Engineer: The target is bS16, a protein of the bacterial small ribosomal subunit, and the binder is an antibody Fv.

Target sequence: MLRIRLSRKGAKKKPFYRIVVAERRSARDGSFVQSLGYYNPRTDPIQLEVDLTEAENWIKKGAQPSDTVGSLLKIARRRKALEPPAASSITTSAPVATPEARHVEPDS

Starting design: VH: QVQLVQSGAEVKKPGASVKVSCKASGYTFTSHPMHWVRQAPGQGLEWMGRIVALAGIPKYAPRLQDRVTMTRDTSTSTVYMELSSLRSEDTAVYYCARLYDGGDDPDDYWGQGTTVTVSS VL: DVVMTQSPLSLPVTLGQPASISCKSSQSLPNFGGYPFLNWFQQRPGQSPRRLIYEGSNLDSGVPDRFSGSGSGTDFTLKISRVEAEDVGVYYCMQNRPTTYTFGQGTRLEIK

In silico complex, binder last:
């Protein structure tokens, strides 16, 4: 069974996270199938980038997001829904979505 | 030890397709994505894309997405890169690579390279 | 798509002298407490690329400590404190944010 979870990187008081797909039996910070993005709760605004298309595909294939990742995906979906559609097919979006003032605790 | 062994050199005409293979050994094949990088003669490195070995899910560089297809066979621990509608500028050495992406093994591993020549 | 721009593209250096290569990204690269999504590769003539540095400043196993990486945001630097004859080759930066990866154009280092 596959999970979508946070993988911690950085010091205990300075956490930074990868958002990863991993097998349920693998070590929590061990090897993982794929990196989907990252989450830095320490910045203002919060740094959150995730490949929603790939995350949705994994969920459709039965991967289980942690409660924390589930919350981060909702934020990411909201940001994408507010994104203007013009010229987005070629360039990285430059529009600043106003992030919700929100810190999501990692589940690992 | 991790090894990536690629198929041999290819000579193709413009408009044809080429399919390069990369056989992996020495690690759990499904626990790591595989990347493809090419280099035209006298030019720099170009990332072409990667495939998630477990699910066969590719991500392609935007410049190539209309012409490149990546697949894998888990039973033989082999990935494939196919490039269609070949042009002379596709003449290059094509590498497969297992590239570090933040896991607990920080090392990169590269195949030996496959030369593809596109000439009329 | 993140564009990586290197300078200089050609770098002749006298043996024993320092060398410095700049890499600029079109977008800020996130950093894990000082560990950005930025790598440096060396390619010697006729060889496959070899990674020297990952996460901005971490040396790969077997890379001499005369190599160092620094920088954050959009500006990154590779330094060689004393260039040796074996350092001849082309150097590339690469950003590896989880979606798509991109290389810089390369910097050719030569002994003059």
């Amino acid at each position: 069974m596959l999970r979508i979870r946070l993988s911690r990187k950085g010091a205990k008081k300075k956490p930074f996270y990868r958002i990863v797909v991993a097998e349920r039996r693998s070590a929590r910070d061990g090897s993982f199938v794929q990196s989907l993005g990252y989450y830095n709760p320490r910045t203002d605004p919060i740094q959150l980038e995730v490949d929603l298309t790939e995350a949705e595909n994994w969920i459709k294939k039965g991967a289980q997001p942690s409660d924390t990742v589930g919350s981060l995906l909702k934020i990411a979906r909201r940001r994408k829904a507010l994104e203007p559609p013009a010229a987005s097919s070629i360039t990285t979006s430059a529009p600043v979505a106003t992030p919700e003032a929100r810190h999501v605790e990692p589940d690992s | 030890q991790v090894q990536l062994v690629q198929s041999g050199a290819e000579v193709k005409k413009p408009g044809a397709s080429v399919k390069v293979s990369c056989k992996a050994s020495g690690y759990t094949f499904t626990s790591h994505p595989m990347h493809w990088v090419r280099q035209a003669p006298g030019q720099g490195l170009e990332w072409m894309g990667r495939i998630v070995a477990l699910a066969g899910i590719p991500k392609y560089a935007p410049r190539l997405q209309d012409r490149v297809t990546m697949t894998r066979d888990t039973s033989t621990s082999t990935v494939y890169m196919e490039l269609s509608s070949l042009r002379s500028e596709d003449t290059a050495v094509y590498y497969c690579a297992r590239l570090y992406d933040g896991g607990d093994d920080p090392d990169d591993y590269w195949g030996q390279g496959t030369t593809v020549t596109v000439s009329s | 798509d993140v564009v990586m721009t290197q300078s200089p593209l050609s770098l002749p250096v006298t043996l024993g002298q320092p060398a410095s290569i700049s890499c600029k990204s079109s977008q800020s690269l996130p950093n894990f407490g000082g560990y950005p999504f930025l790598n440096w590769f060396q390619q010697r003539p006729g060889q496959s690329p070899r990674r020297l540095i990952y996460e901005g400043s971490n040396l790969d196993s077997g890379v001499p400590d005369r190599f160092s990486g620094s920088g954050s945001g959009t500006d990154f630097t590779l330094k060689i404190s004393r260039v040796e004859a074996e350092d001849v080759g082309v150097y590339y930066c690469m950003q590896n944010r989880p979606t798509t990866y991109t290389f810089g154009q390369g910097t050719r280092l030569e002994i003059k």

Where is the site?

Analyst: It spans target strands carrying K9, R18 and V33 through Y38, a loop around F32, and a helix bearing E54, W58 and K61. Binder residues are marked HC or LC, for heavy or light chain, and numbered sequentially along each. All structures and changes in binding here are predictions rather than measurements.

Engineer: What do HC H32Y and L54S do together?

Analyst: HC H32 grazes target S31 and V33, while HC L54 rests against target L2 and V33. The variant ranks worse. The tyrosine finds no steady partner and the serine only brushes target E23 and V33, although HC V52 gains contact with target V33 and HC G102 a backbone hydrogen bond to target R18. Losing leucine's hydrophobic packing may be the cost, but neither mutation is isolated.

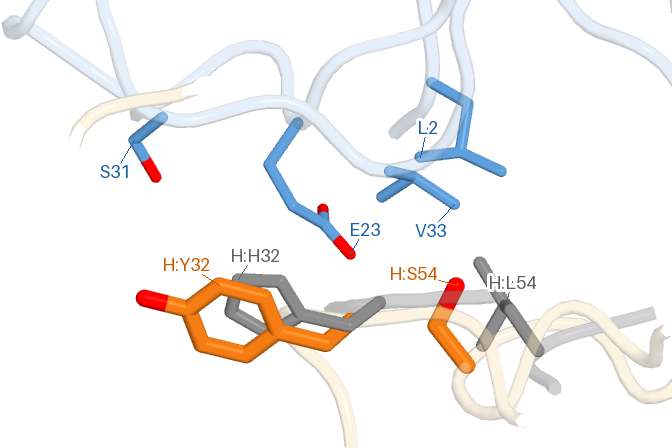
HC L54S and H32Y near target L2, E23, S31 and V33, with old side chains gray, new ones orange and target residues blue. Throughout, dashed lines are the polar contacts of just the one model drawn; the text follows the consensus of the predictions, so the two can differ.

Engineer: And HC P33E with D101E?

Analyst: HC P33 skims target V33; HC D101 lies against target F32 and makes a backbone hydrogen bond to target R18. Predicted binding is far weaker, with no reliable pose. The longer glutamates may fit poorly, or the loop may need proline's rigidity.

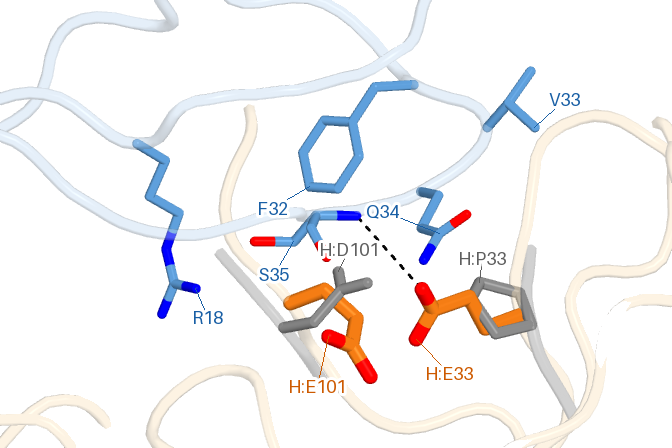
HC D101E and P33E near target R18, F32 and V33.

Engineer: What about HC K59V?

Analyst: The lysine forms a salt bridge with target D51. Valine is predicted to diminish binding sharply. Its placement is uncertain, but a short, uncharged side chain cannot keep that bridge, which probably explains the loss.

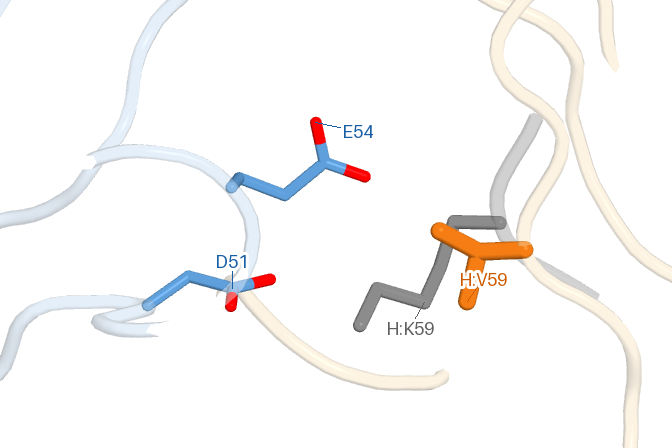
HC K59V near target D51 and E54.

Engineer: How does LC P30E fare?

Analyst: The proline sits against target Y38. This variant ranks far worse and has no dependable pose. Glutamate plausibly sacrifices both ring packing and the shape of CDR-L1.

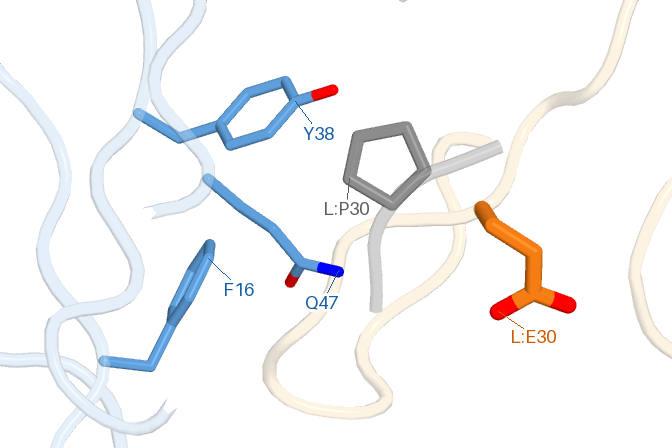
LC P30E near target F16, Y38 and Q47.

Engineer: And HC I57Q?

Analyst: The isoleucine leans on target W58 and K61. Predicted binding is essentially unchanged. Glutamine hydrogen-bonds to target E54 and K61, apparently an even trade of packing for polar contacts. The start remains the working design.

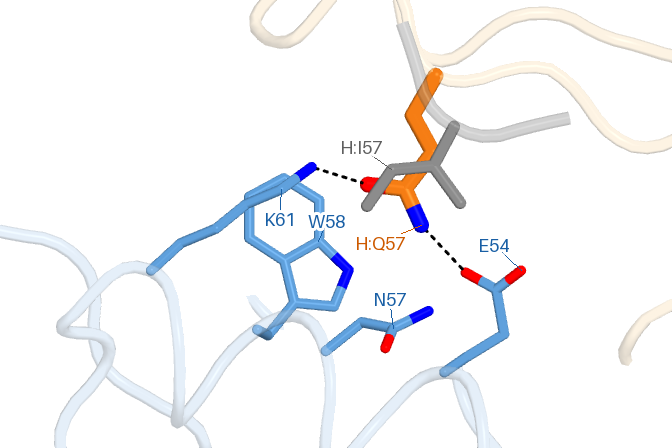
HC I57Q near target E54, N57, W58 and K61.

Engineer: What does HC P58T do?

Analyst: The proline only brushes target E54. The variant ranks better and becomes the working design. Threonine touches that glutamate just as lightly, so the contacts do not explain the gain.

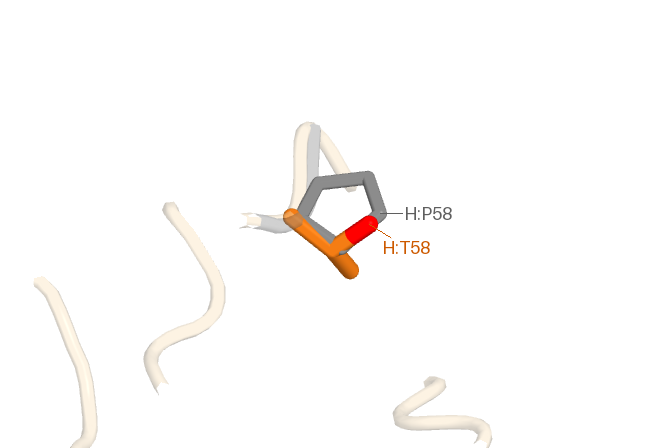
HC P58T, with no target residue close enough to draw.

Engineer: What about HC A55Y?

Analyst: The alanine nestles against target W58 and K61. With tyrosine, the modelled interaction gets much weaker. No clear pose emerges; the space beside the helix is probably too tight for a ring.

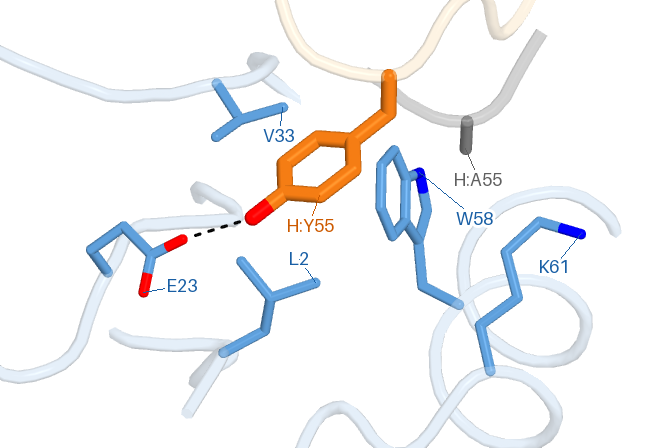
HC A55Y near target L2, W58 and K61.

Engineer: And HC A55D?

Analyst: This replaces the same methyl group against target W58 and K61. It also ranks far worse, without a trustworthy pose. Aspartate is much smaller than tyrosine, so the position seems to favor something both tiny and nonpolar.

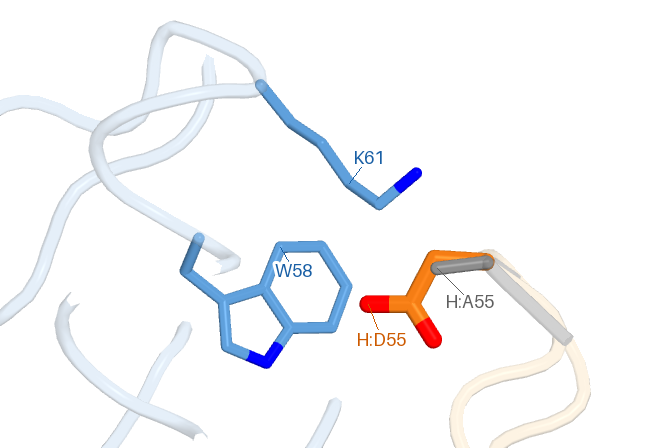
HC A55D laid onto the earlier design's pose, near target W58 and K61.

Engineer: How about LC Y35H?

Analyst: The tyrosine lies against target K9 and G10. The ranking is about the same, and tyrosine stays. Histidine holds no steady contact, suggesting that this packing contributes little.

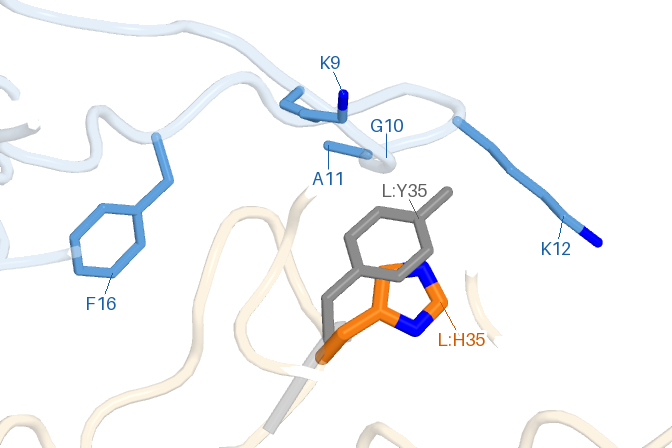
LC Y35H near target K9, G10 and F16.

Engineer: What happens with HC H32Y plus LC P98R?

Analyst: HC H32 grazes target V33, and LC P98 fits against target L36 and G37. The pair is predicted to diminish binding greatly, leaving the pose unresolved. Arginine may crowd the strand, though HC H32Y could share the blame.

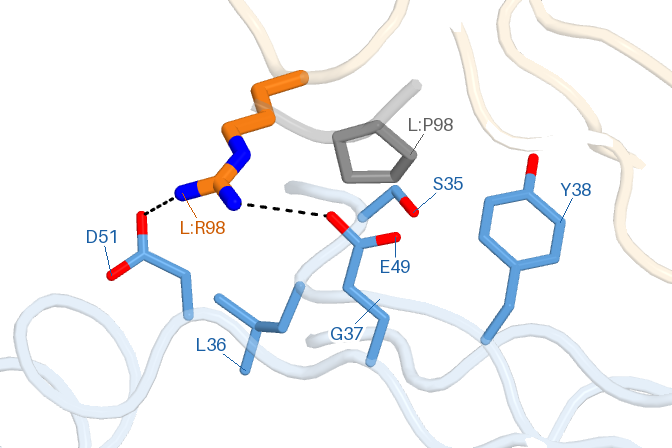
LC P98R near target L36, G37 and Y38.

Engineer: And HC P33W with LC P98Y?

Analyst: HC P33 lightly touches target V33, while LC P98 covers target L36 and G37. Predicted binding is much weaker, and the new contacts are uncertain. Swapping compact prolines for large aromatics could cause clashes or reshape either loop.

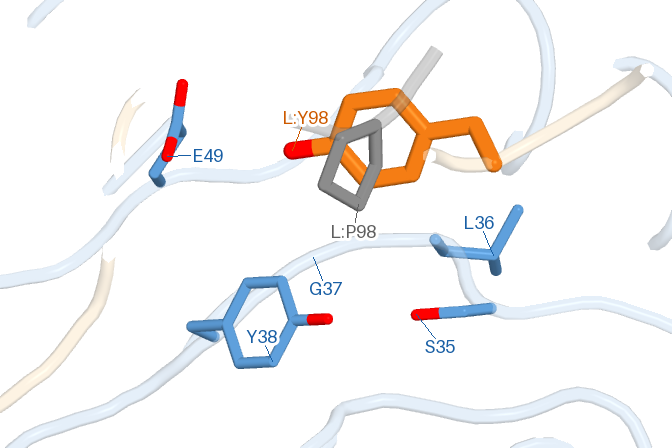
LC P98Y near target S35, L36 and G37.

Engineer: What about HC H32I with R50N?

Analyst: HC H32 skims target V33, and HC R50 forms a salt bridge with target E54. The variant ranks far worse and cannot be placed reliably. Losing the charge pair is a likely cause, though the two effects cannot be separated.

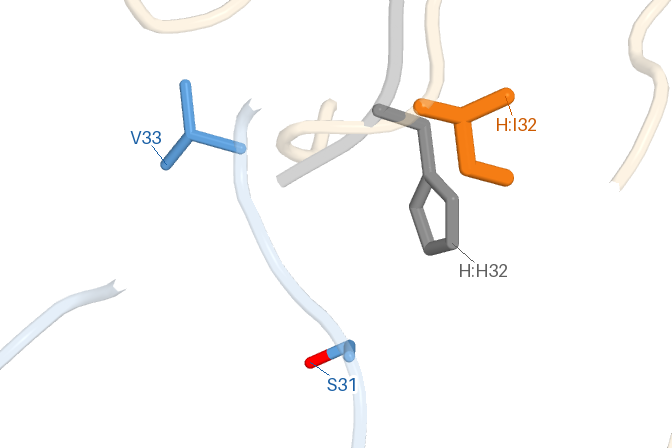
HC H32I laid onto the earlier design's pose, near target S31 and V33.

Engineer: How does HC Y100H do?

Analyst: The tyrosine just reaches target K9. The modelled interaction gets weaker. Histidine settles against target F32, while HC D104 loses its packing with target G30. That exchange does not clearly account for the decline.

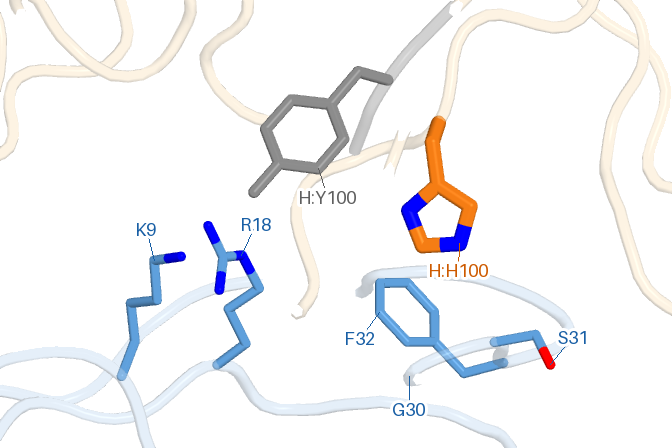
HC Y100H near target K9, G30 and F32.

Engineer: And HC G102I?

Analyst: The glycine makes glancing contact with target R18 and F32. Predicted binding is far weaker, with no settled pose. CDR-H3 may need glycine's backbone freedom here, or lack room for a branched side chain.

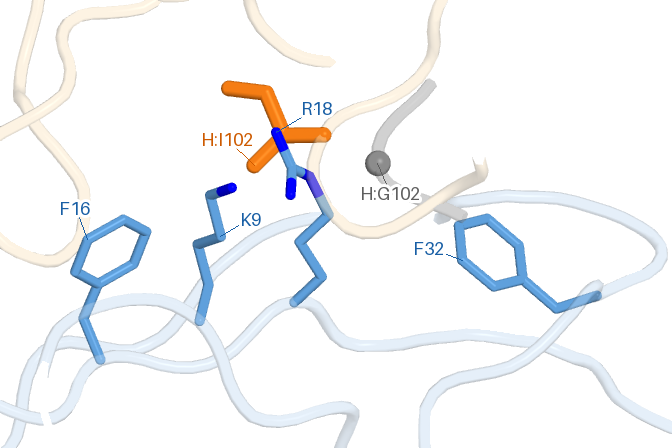
HC G102I laid onto the earlier design's pose, near target R18 and F32.

Engineer: What about HC G103N?

Analyst: This glycine brushes target G30 and F32. The mutation is predicted to boost binding and joins HC P58T in the working design. Asparagine packs against target S31 and F32 and hydrogen-bonds to the latter's backbone, while HC D104 shifts from target G30 to S31. The amide probably helps by anchoring CDR-H3 to the target loop.

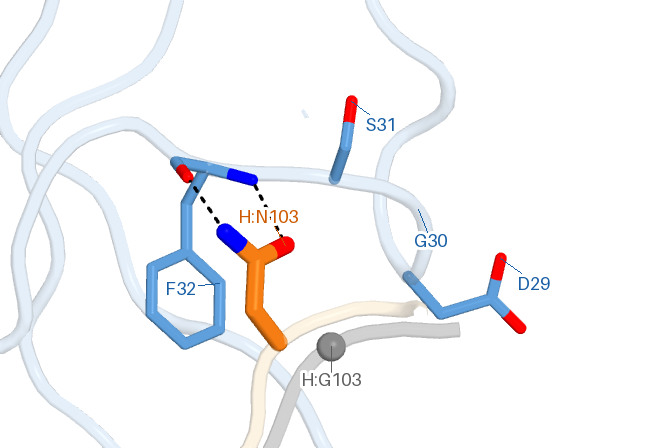
HC G103N near target G30, S31 and F32.

Engineer: And HC V52A with A53P?

Analyst: HC V52 rests on target Q34 and W58; HC A53 has no steady contact. The variant ranks better, so both mutations enter the working design. The new alanine still meets target W58, and the proline has no lasting partner. HC P33 now packs against target Q34, while LC T99 loses a hydrogen bond to target D51. A trimmer, stiffer CDR-H2 may seat better, but neither mutation earns the credit alone.

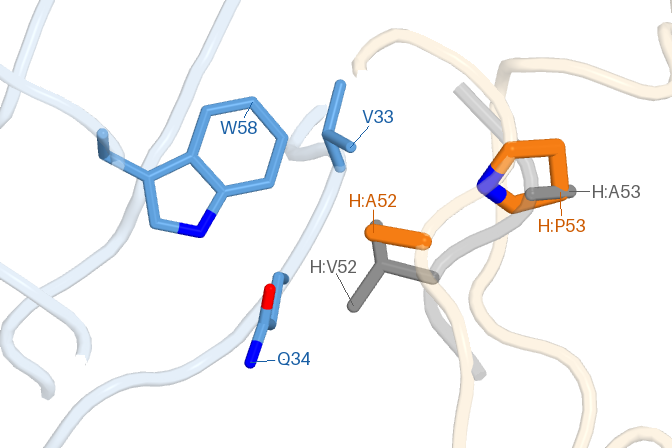
HC V52A and A53P near target V33, Q34 and W58.

Engineer: What do HC L54N and A55Q do?

Analyst: HC L54 contacts target L2, E23 and V33, and HC A55 meets target W58 and K61. The modelled interaction gets much weaker. Asparagine hydrogen-bonds to target E23 and keeps V33, while glutamine lies against target L2 and W58. Polar amides seem poor substitutes on this largely hydrophobic patch, though either could dominate the loss.

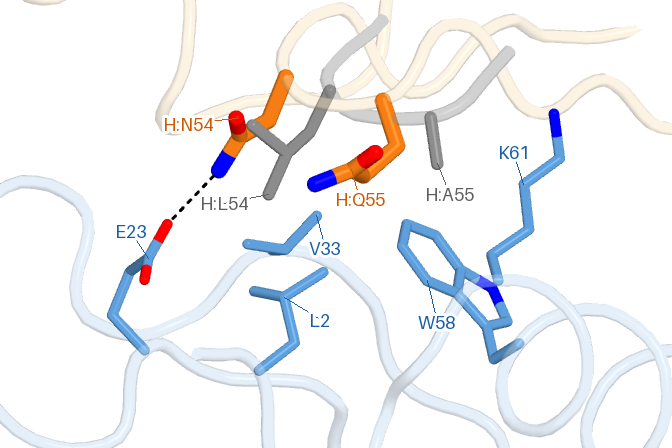
HC L54N and A55Q near target L2, E23, V33, W58 and K61.

Engineer: Which design is best overall?

Analyst: The one carrying HC V52A, A53P, P58T and G103N. It ranks far better than the start, and its interface is predicted with confidence.

Final design: VH: QVQLVQSGAEVKKPGASVKVSCKASGYTFTSHPMHWVRQAPGQGLEWMGRIAPLAGITKYAPRLQDRVTMTRDTSTSTVYMELSSLRSEDTAVYYCARLYDGNDDPDDYWGQGTTVTVSS VL: DVVMTQSPLSLPVTLGQPASISCKSSQSLPNFGGYPFLNWFQQRPGQSPRRLIYEGSNLDSGVPDRFSGSGSGTDFTLKISRVEAEDVGVYYCMQNRPTTYTFGQGTRLEIK

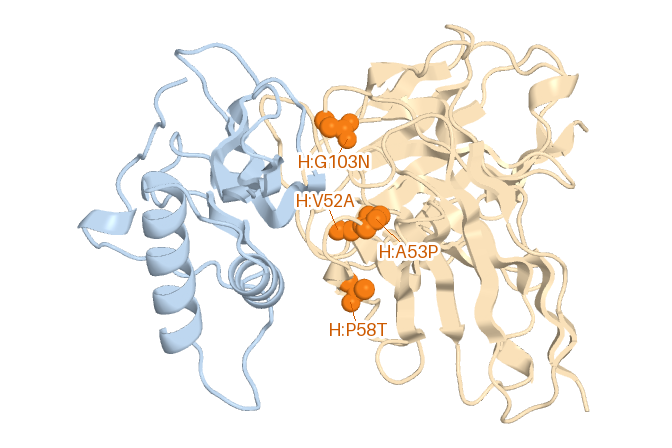
The whole final complex, target pale blue and binder pale orange, with side chains that differ from the start as orange spheres.

Engineer: So what does this target want from a binder?

Analyst: The predictions favor charge pairs around closely fitted packing. Positive HC R50 and K59 meet target E54 and D51, with the clearest evidence for the lysine. LC E55 pairs with target K9 and R18, and LC R97 with target E49, though no variant tests those.

Nonpolar side chains are favored in the middle of CDR-H2: leucine at HC 54 against target L2 and V33, and alanines at HC 52 and 55 against target W58, alongside proline at HC 53. HC 57 tolerates glutamine, and threonine helps at HC 58 for unclear reasons. Near target F32, the preference is for tyrosine at HC 100, glycine at HC 102 and a hydrogen-bonding asparagine at HC 103. Compact prolines at LC 30 and 98 appear to suit the target strand from L36 to Y38.

The predictions disfavor breaking the HC salt bridges, adding bulk at HC 55 or 102, and placing acids at HC 55 or LC 30. Polar residues at HC 54 and larger ones at HC 33 or LC 98 also look risky, though that evidence comes only from paired mutations.